The target is an archaeal CoA-binding domain-containing protein, possibly a single domain of it, and the binder is a nanobody of 116 residues.

Target sequence: MQKTIAVIGASADRQKFGNKAVRAYKEKGWKVFPVNLKEKEIEGLKCYASILDLPGKPDRVSVYLPPTVTLSLIPELRKAKVKEVILNPGAESDELIAALKKKGIKPIMICSIRAIGVDPDAM

Starting nanobody: EVQLVESGGGLVQPGRSLTLSCAASGFTFILYIMGWYRQAPGKQRELVAAILRSSAYYADSVKGRFTISRDNAKNSIYLQMNSLRPEDTALYYCAAVEFGGYERYWGQGTQVTVSS

The site combines helices with neighboring loops. Target residues L37, L65, P66, V69 and L73 supply a nonpolar surface, accompanied by the hydroxyls of T68 and S72 and the charges of K38, E76, E95 and K102. Numbering runs sequentially along each chain and follows no antibody scheme.

All structures and binding outcomes here are predictions from a modeled interface, not measurements. Each mutant is made from the baseline, the best design up to that point, and its substitution is carried forward only if it ranks higher.

## I33Y

The modeled complex suggests that I33Y loosens binding relative to the starting baseline. In CDR1, the binder's I33 rests against target V69. The mutant cannot be placed reliably, but a tyrosine ring may be too bulky this close to the helix.

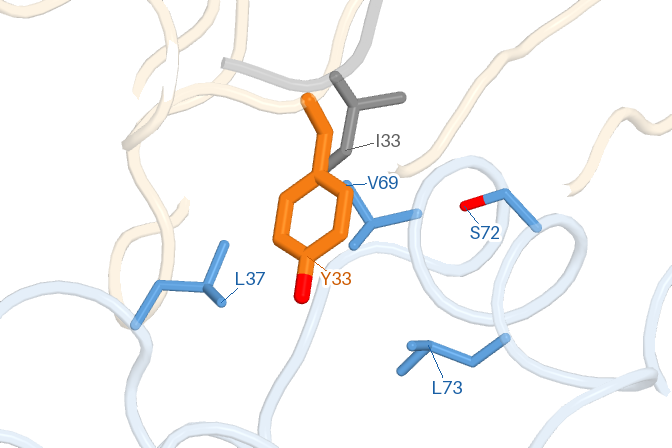
I33Y, with the old side chain in gray, the new one in orange, and target L37, V69, S72 and L73 in blue. In every panel, a dashed line is a polar contact in that particular model; some don't hold up in repeat predictions, and the text doesn't count them.

## G101L

G101L is predicted to leave the nanobody binding less tightly. Its G101, in CDR3, only grazes target P66, and the leucine's position is uncertain. With so little contact to lose, the cost may lie in the loop's shape, since glycine permits backbone turns that leucine resists.

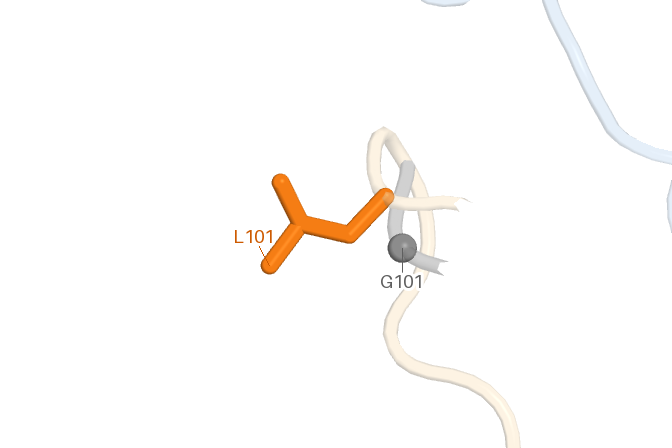
G101L, with no target residue near enough to be drawn.

## Y57F

Predicted binding after Y57F is weaker. The binder's Y57, in CDR2, lies against target L71 and hydrogen bonds to target E95. Phenylalanine retains the ring without the hydroxyl, so loss of that bond is the likely cause, although the mutant's geometry is unresolved.

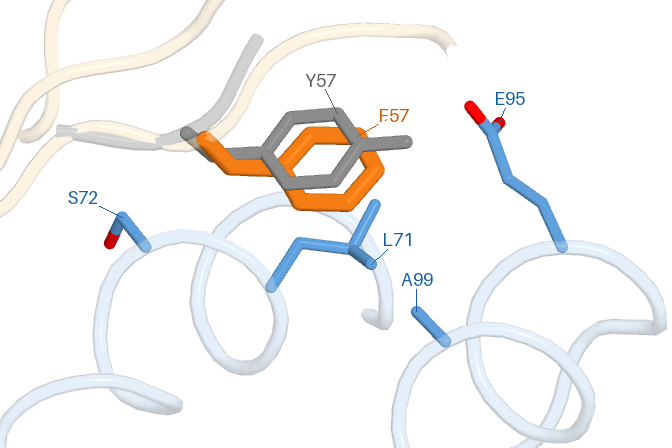
Y57F beside target L71, S72, E95 and A99.

## R53S

With R53S, binding is expected to decrease from the baseline. The binder's R53, also in CDR2, forms a salt bridge with target E76. No dependable structure emerges for the mutant, but a short, neutral serine cannot supply that charge pairing.

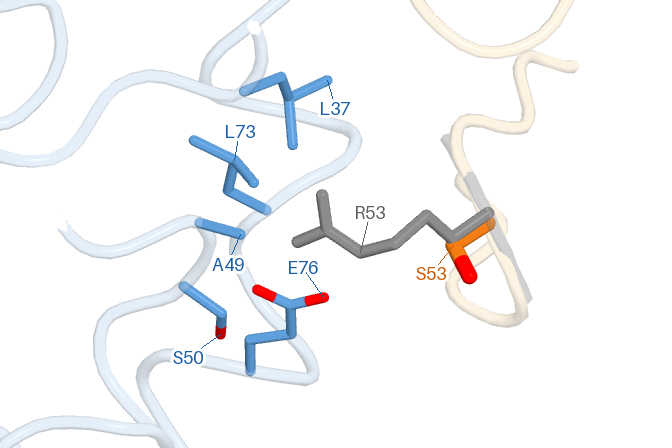
R53S laid onto the earlier design's pose, with target L37, A49, S50, L73 and E76.

## Y102W

Against the baseline, Y102W raises predicted affinity. The CDR3 tyrosine contacts target P66, whereas tryptophan spreads over target Y64, L65, P66 and G90. The binder's E98 also comes to lie against target K38. The broader indole probably covers these loops more fully, and Y102W joins the baseline.

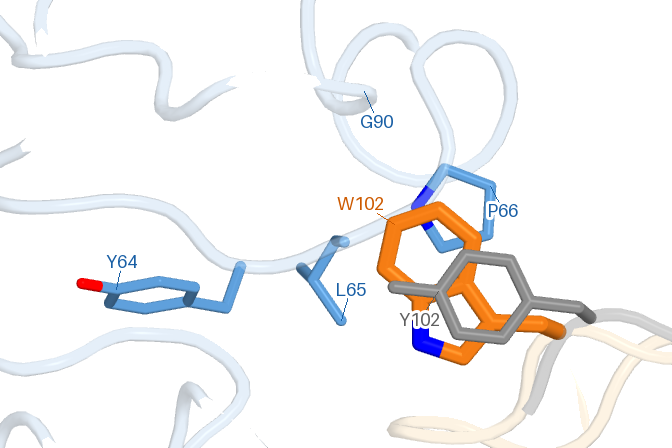
Y102W with target Y64, L65, P66 and G90.

## R53Q

Modeling suggests that R53Q greatly loosens binding compared with the new baseline. Glutamine can donate hydrogen bonds but lacks the charge that pairs the binder's R53 with target E76. That loss plausibly explains the result, though the mutant's contacts cannot be assigned.

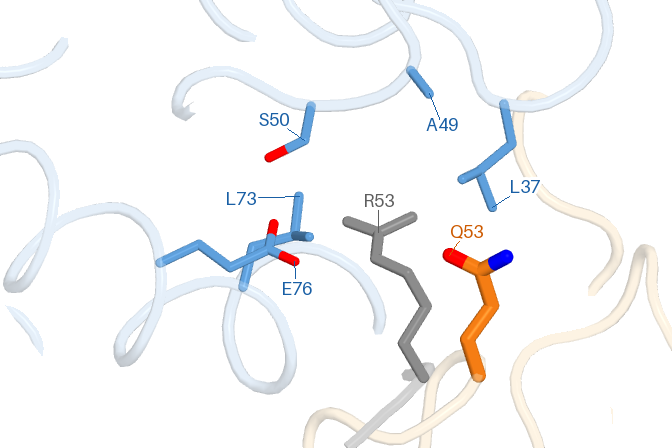
R53Q near target L37, A49, S50, L73 and E76.

## W102F

W102F is expected to leave the nanobody less tightly bound. The binder's W102 spans target Y64, L65, P66 and G90. Phenylalanine's placement is uncertain, but its single ring presumably covers less of this patch, as tyrosine's does.

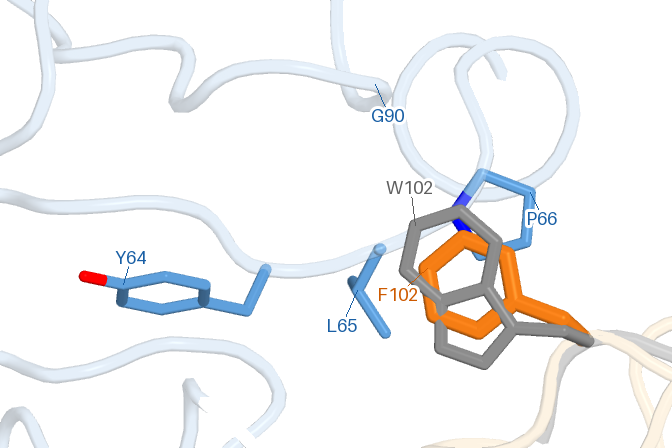
W102F beside target Y64, L65, P66 and G90.

## F99Y

Computed binding after F99Y is weaker. The binder's F99, in CDR3, nestles among target N36, L37, L65 and L73. The mutant yields no trustworthy arrangement, but a hydroxyl in these largely nonpolar surroundings might crowd the leucines or shed water without finding a hydrogen-bond partner.

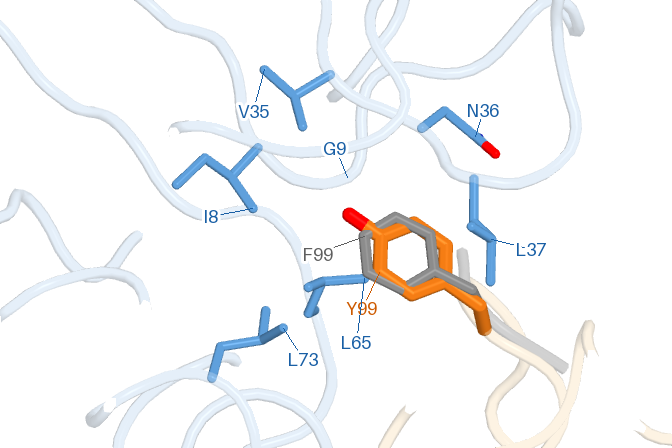
F99Y among target I8, G9, V35, N36, L37, L65 and L73.

## R53I

With R53I, binding is expected to fall far below the baseline. A branched hydrocarbon replaces the arginine that pairs with target E76. Where it settles is unclear, but isoleucine offers a carboxylate neither charge nor hydrogen bonds, which probably accounts for the loss.

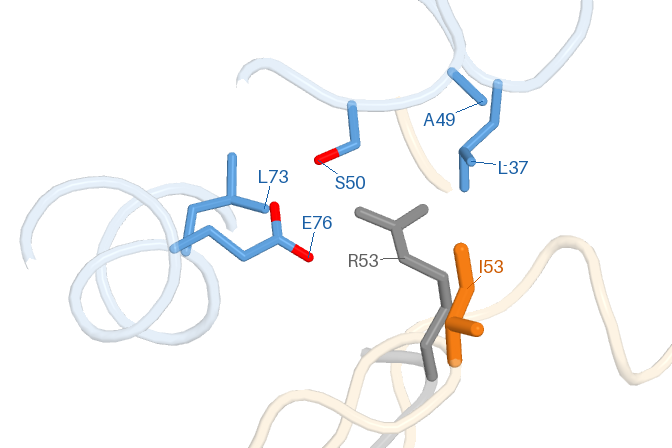
R53I with target L37, A49, S50, L73 and E76.

## R53K

Relative to the baseline, R53K lowers predicted affinity. Lysine preserves the positive charge, so charge alone seems insufficient opposite target E76. Arginine's longer reach and flat guanidinium group may suit the salt bridge better, though the mutant is modeled too uncertainly to confirm this.

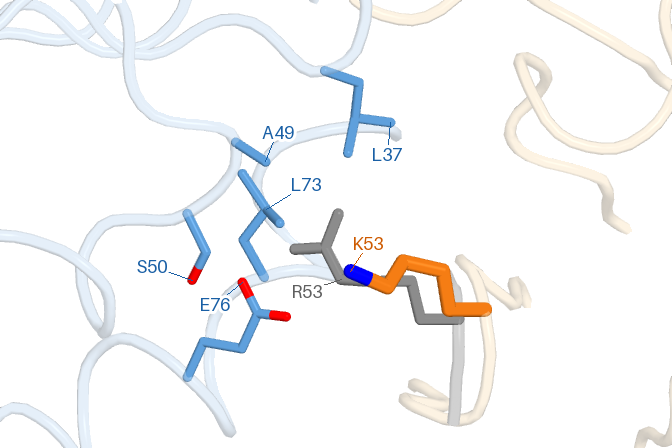
R53K alongside target L37, A49, S50, L73 and E76.

## A56G

The modeled complex suggests that A56G leaves binding essentially unchanged. At this CDR2 position, both alanine and glycine merely brush target P75. Elsewhere, binder I33 gains contact with target S72 and binder R53 hydrogen bonds to the backbone of target A49, while binder W102 loses target Y64. These shifts may offset one another, and alanine stays.

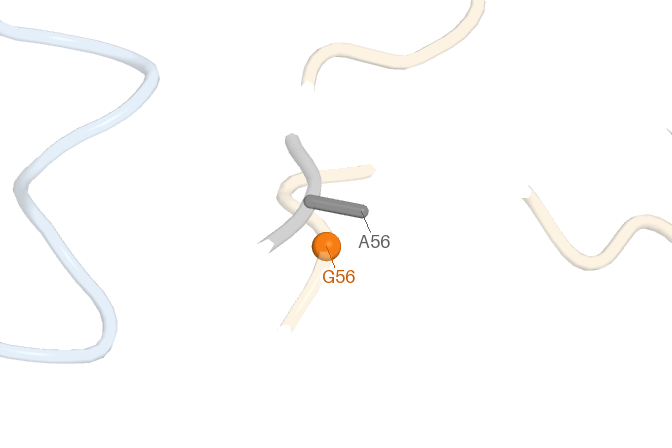
A56G, with no target residue within drawing distance.

## V97Y

V97Y is predicted to leave the nanobody holding the target less tightly. The CDR3 valine touches target V69, and tyrosine reaches target P66 as well. Binder Y37 gains a hydrogen bond to target T68, while binder L31 loses contact with target L37. These mixed changes do not clearly explain the decline.

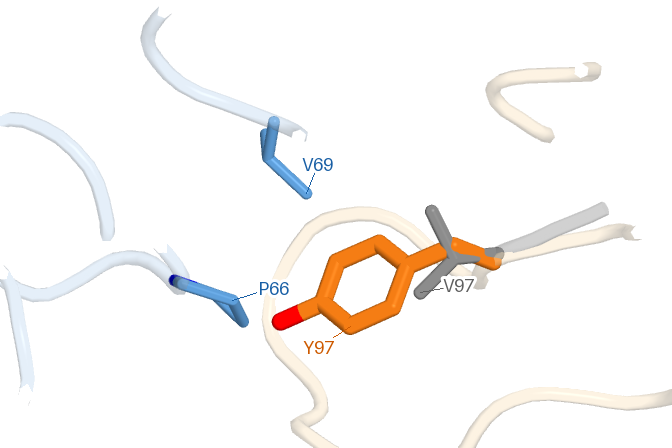
V97Y next to target P66 and V69.

## W102V

Predicted binding after W102V is much weaker. Valine removes the aromatic face that covers target Y64, L65, P66 and G90, and its own contacts are undetermined. Taken with tyrosine and phenylalanine, it suggests that this patch rewards a large, flat side chain.

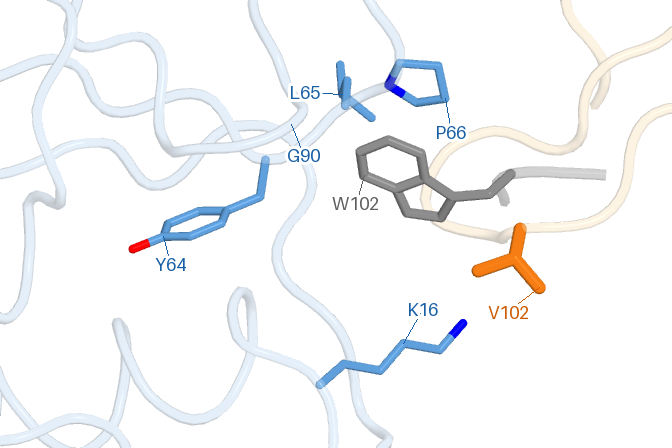
W102V with target K16, Y64, L65, P66 and G90.

## E98T

With E98T, binding is expected to drop below the baseline. The binder's E98, in CDR3, lies along target K38 and forms a salt bridge with it. The mutant has no reliable placement, but losing that ionic pair to a shorter, neutral threonine is the likely cost.

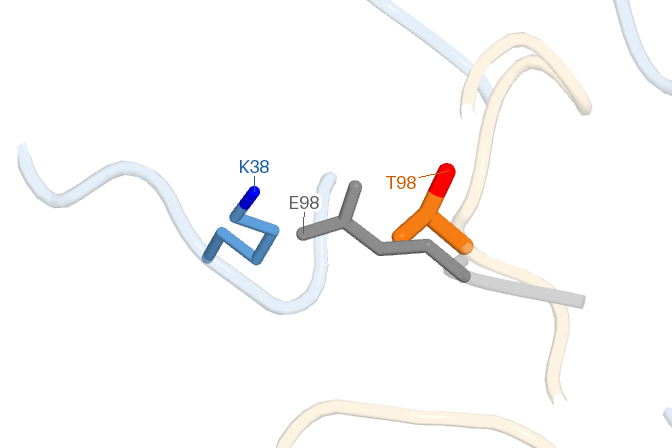
E98T beside target K38.

## Y57K

Compared with the baseline, Y57K sharply lowers predicted affinity. Lysine could in principle pair with target E95, but no credible model shows this, and the ring that meets target L71 is gone. Together with Y57F, this implies that both ring and hydroxyl matter.

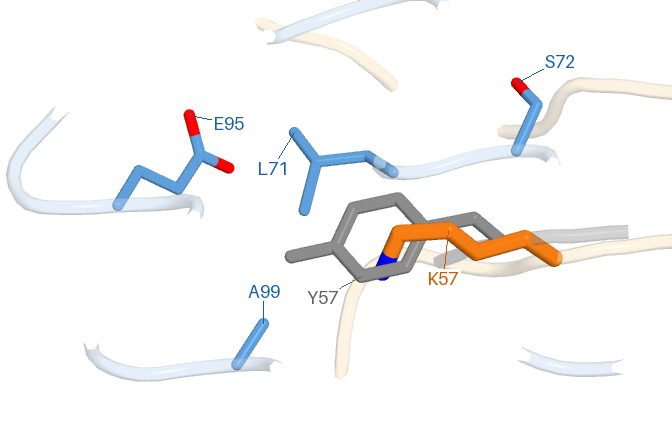
Y57K near target L71, S72, E95 and A99.

## I33Q

The modeled complex suggests that I33Q greatly tightens binding. Glutamine keeps isoleucine's contact with target V69 and adds hydrogen bonds to target S72 and the backbone of target T68. Binder R53 also gains contact with target L37, and binder F99 with target V69, while binder E98 loses its packing against target K38.

Glutamine's slender stem probably preserves the nonpolar contact while its amide satisfies polar groups on the helix, a fit that neither isoleucine nor the bulky tyrosine appears to offer. I33Q joins Y102W in the baseline.

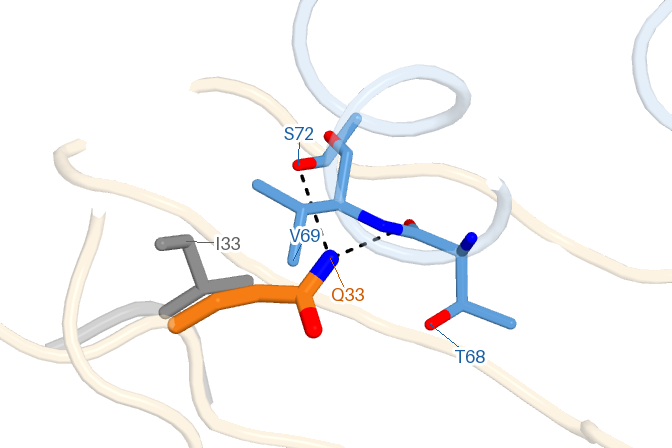
I33Q with target T68, V69 and S72.

## L52I

L52I is predicted to leave the nanobody binding more tightly. The CDR2 leucine contacts target L73, whereas isoleucine reaches target L37 and S72 too. Binder S55 now meets target E76 and binder Y57 meets target S72, although binder R53 loses target L37. The two side chains are isomers, so the gain probably reflects shape, with a branch nearer the backbone fitting more snugly. L52I is carried forward.

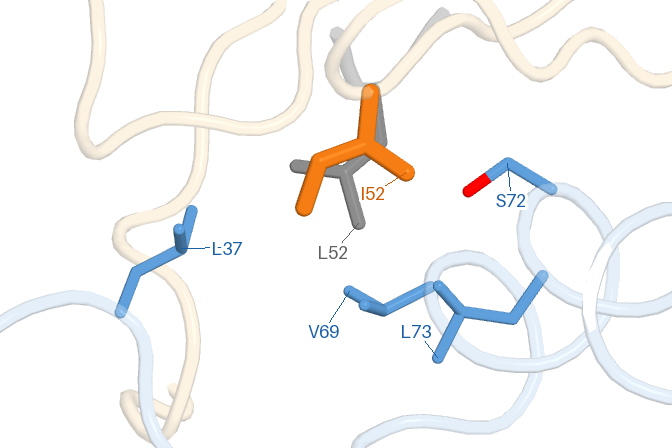
L52I among target L37, V69, S72 and L73.

## Q33I

Computed binding after Q33I is far weaker. Isoleucine still touches target V69, but the hydrogen bonds to target T68 and S72 disappear. Binder Y57, F99 and W102 also lose contact with target S72, V69 and A91, respectively. The reversal suggests that the amide helps seat neighboring loops as well as its own, and glutamine stays.

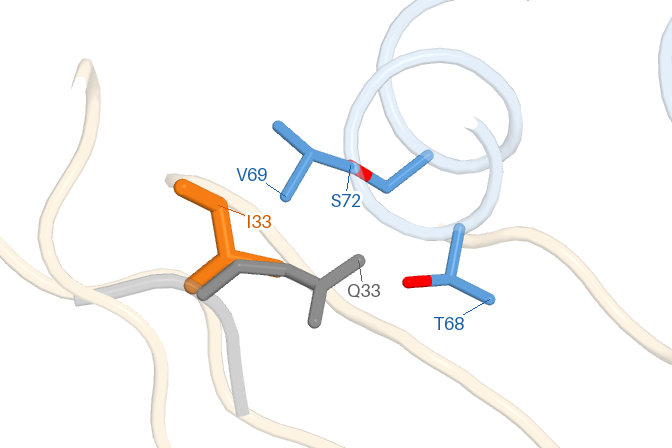
Q33I beside target T68, V69 and S72.

## V97I

With V97I, binding is expected to stay about level with the baseline. The binder's V97 now only skims target V69. Isoleucine rests against target P66 and V69, but binder W102 loses target A91, perhaps canceling the gain. As with tyrosine, added contact here brings no predicted advantage, and valine is kept.

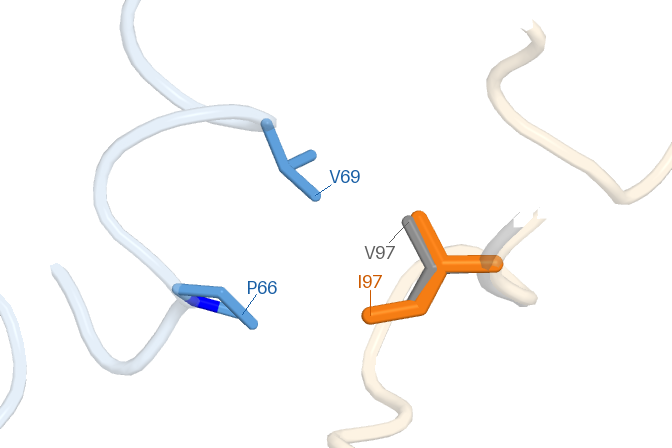
V97I with target P66 and V69.

## The final design

The best design overall combines I33Q, L52I and Y102W. Its interface is modeled with confidence, and it is predicted to bind far more tightly than the starting nanobody.

Final sequence: EVQLVESGGGLVQPGRSLTLSCAASGFTFILYQMGWYRQAPGKQRELVAAIIRSSAYYADSVKGRFTISRDNAKNSIYLQMNSLRPEDTALYYCAAVEFGGWERYWGQGTQVTVSS

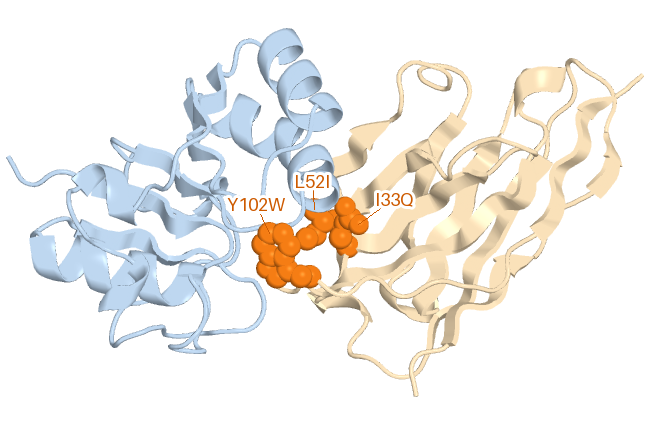
The whole final complex, with the target in pale blue, the binder in pale orange and side chains that differ from the start as orange spheres.

## What the target favors

Along the target's helices, the predictions favor closely matched polar groups. Glutamine at binder position 33 bonds to target S72 and the T68 backbone, arginine at 53 pairs with target E76, and tyrosine at 57 offers its ring to target L71 and its hydroxyl to target E95.

On the nonpolar surface and loops, they favor isoleucine at binder position 52, phenylalanine at 99 among the target's leucines, and a broad tryptophan at 102 over target P66 and its neighbors. Glutamate at binder position 98 complements target K38.

The changes to avoid in the binder, by these predictions, are replacing R53 even with lysine, removing the ring or hydroxyl of Y57, neutralizing E98, shrinking W102, and placing tyrosine at 33, 97 or 99 or leucine at 101. Small changes at 56 and 97 appear tolerated but unrewarded.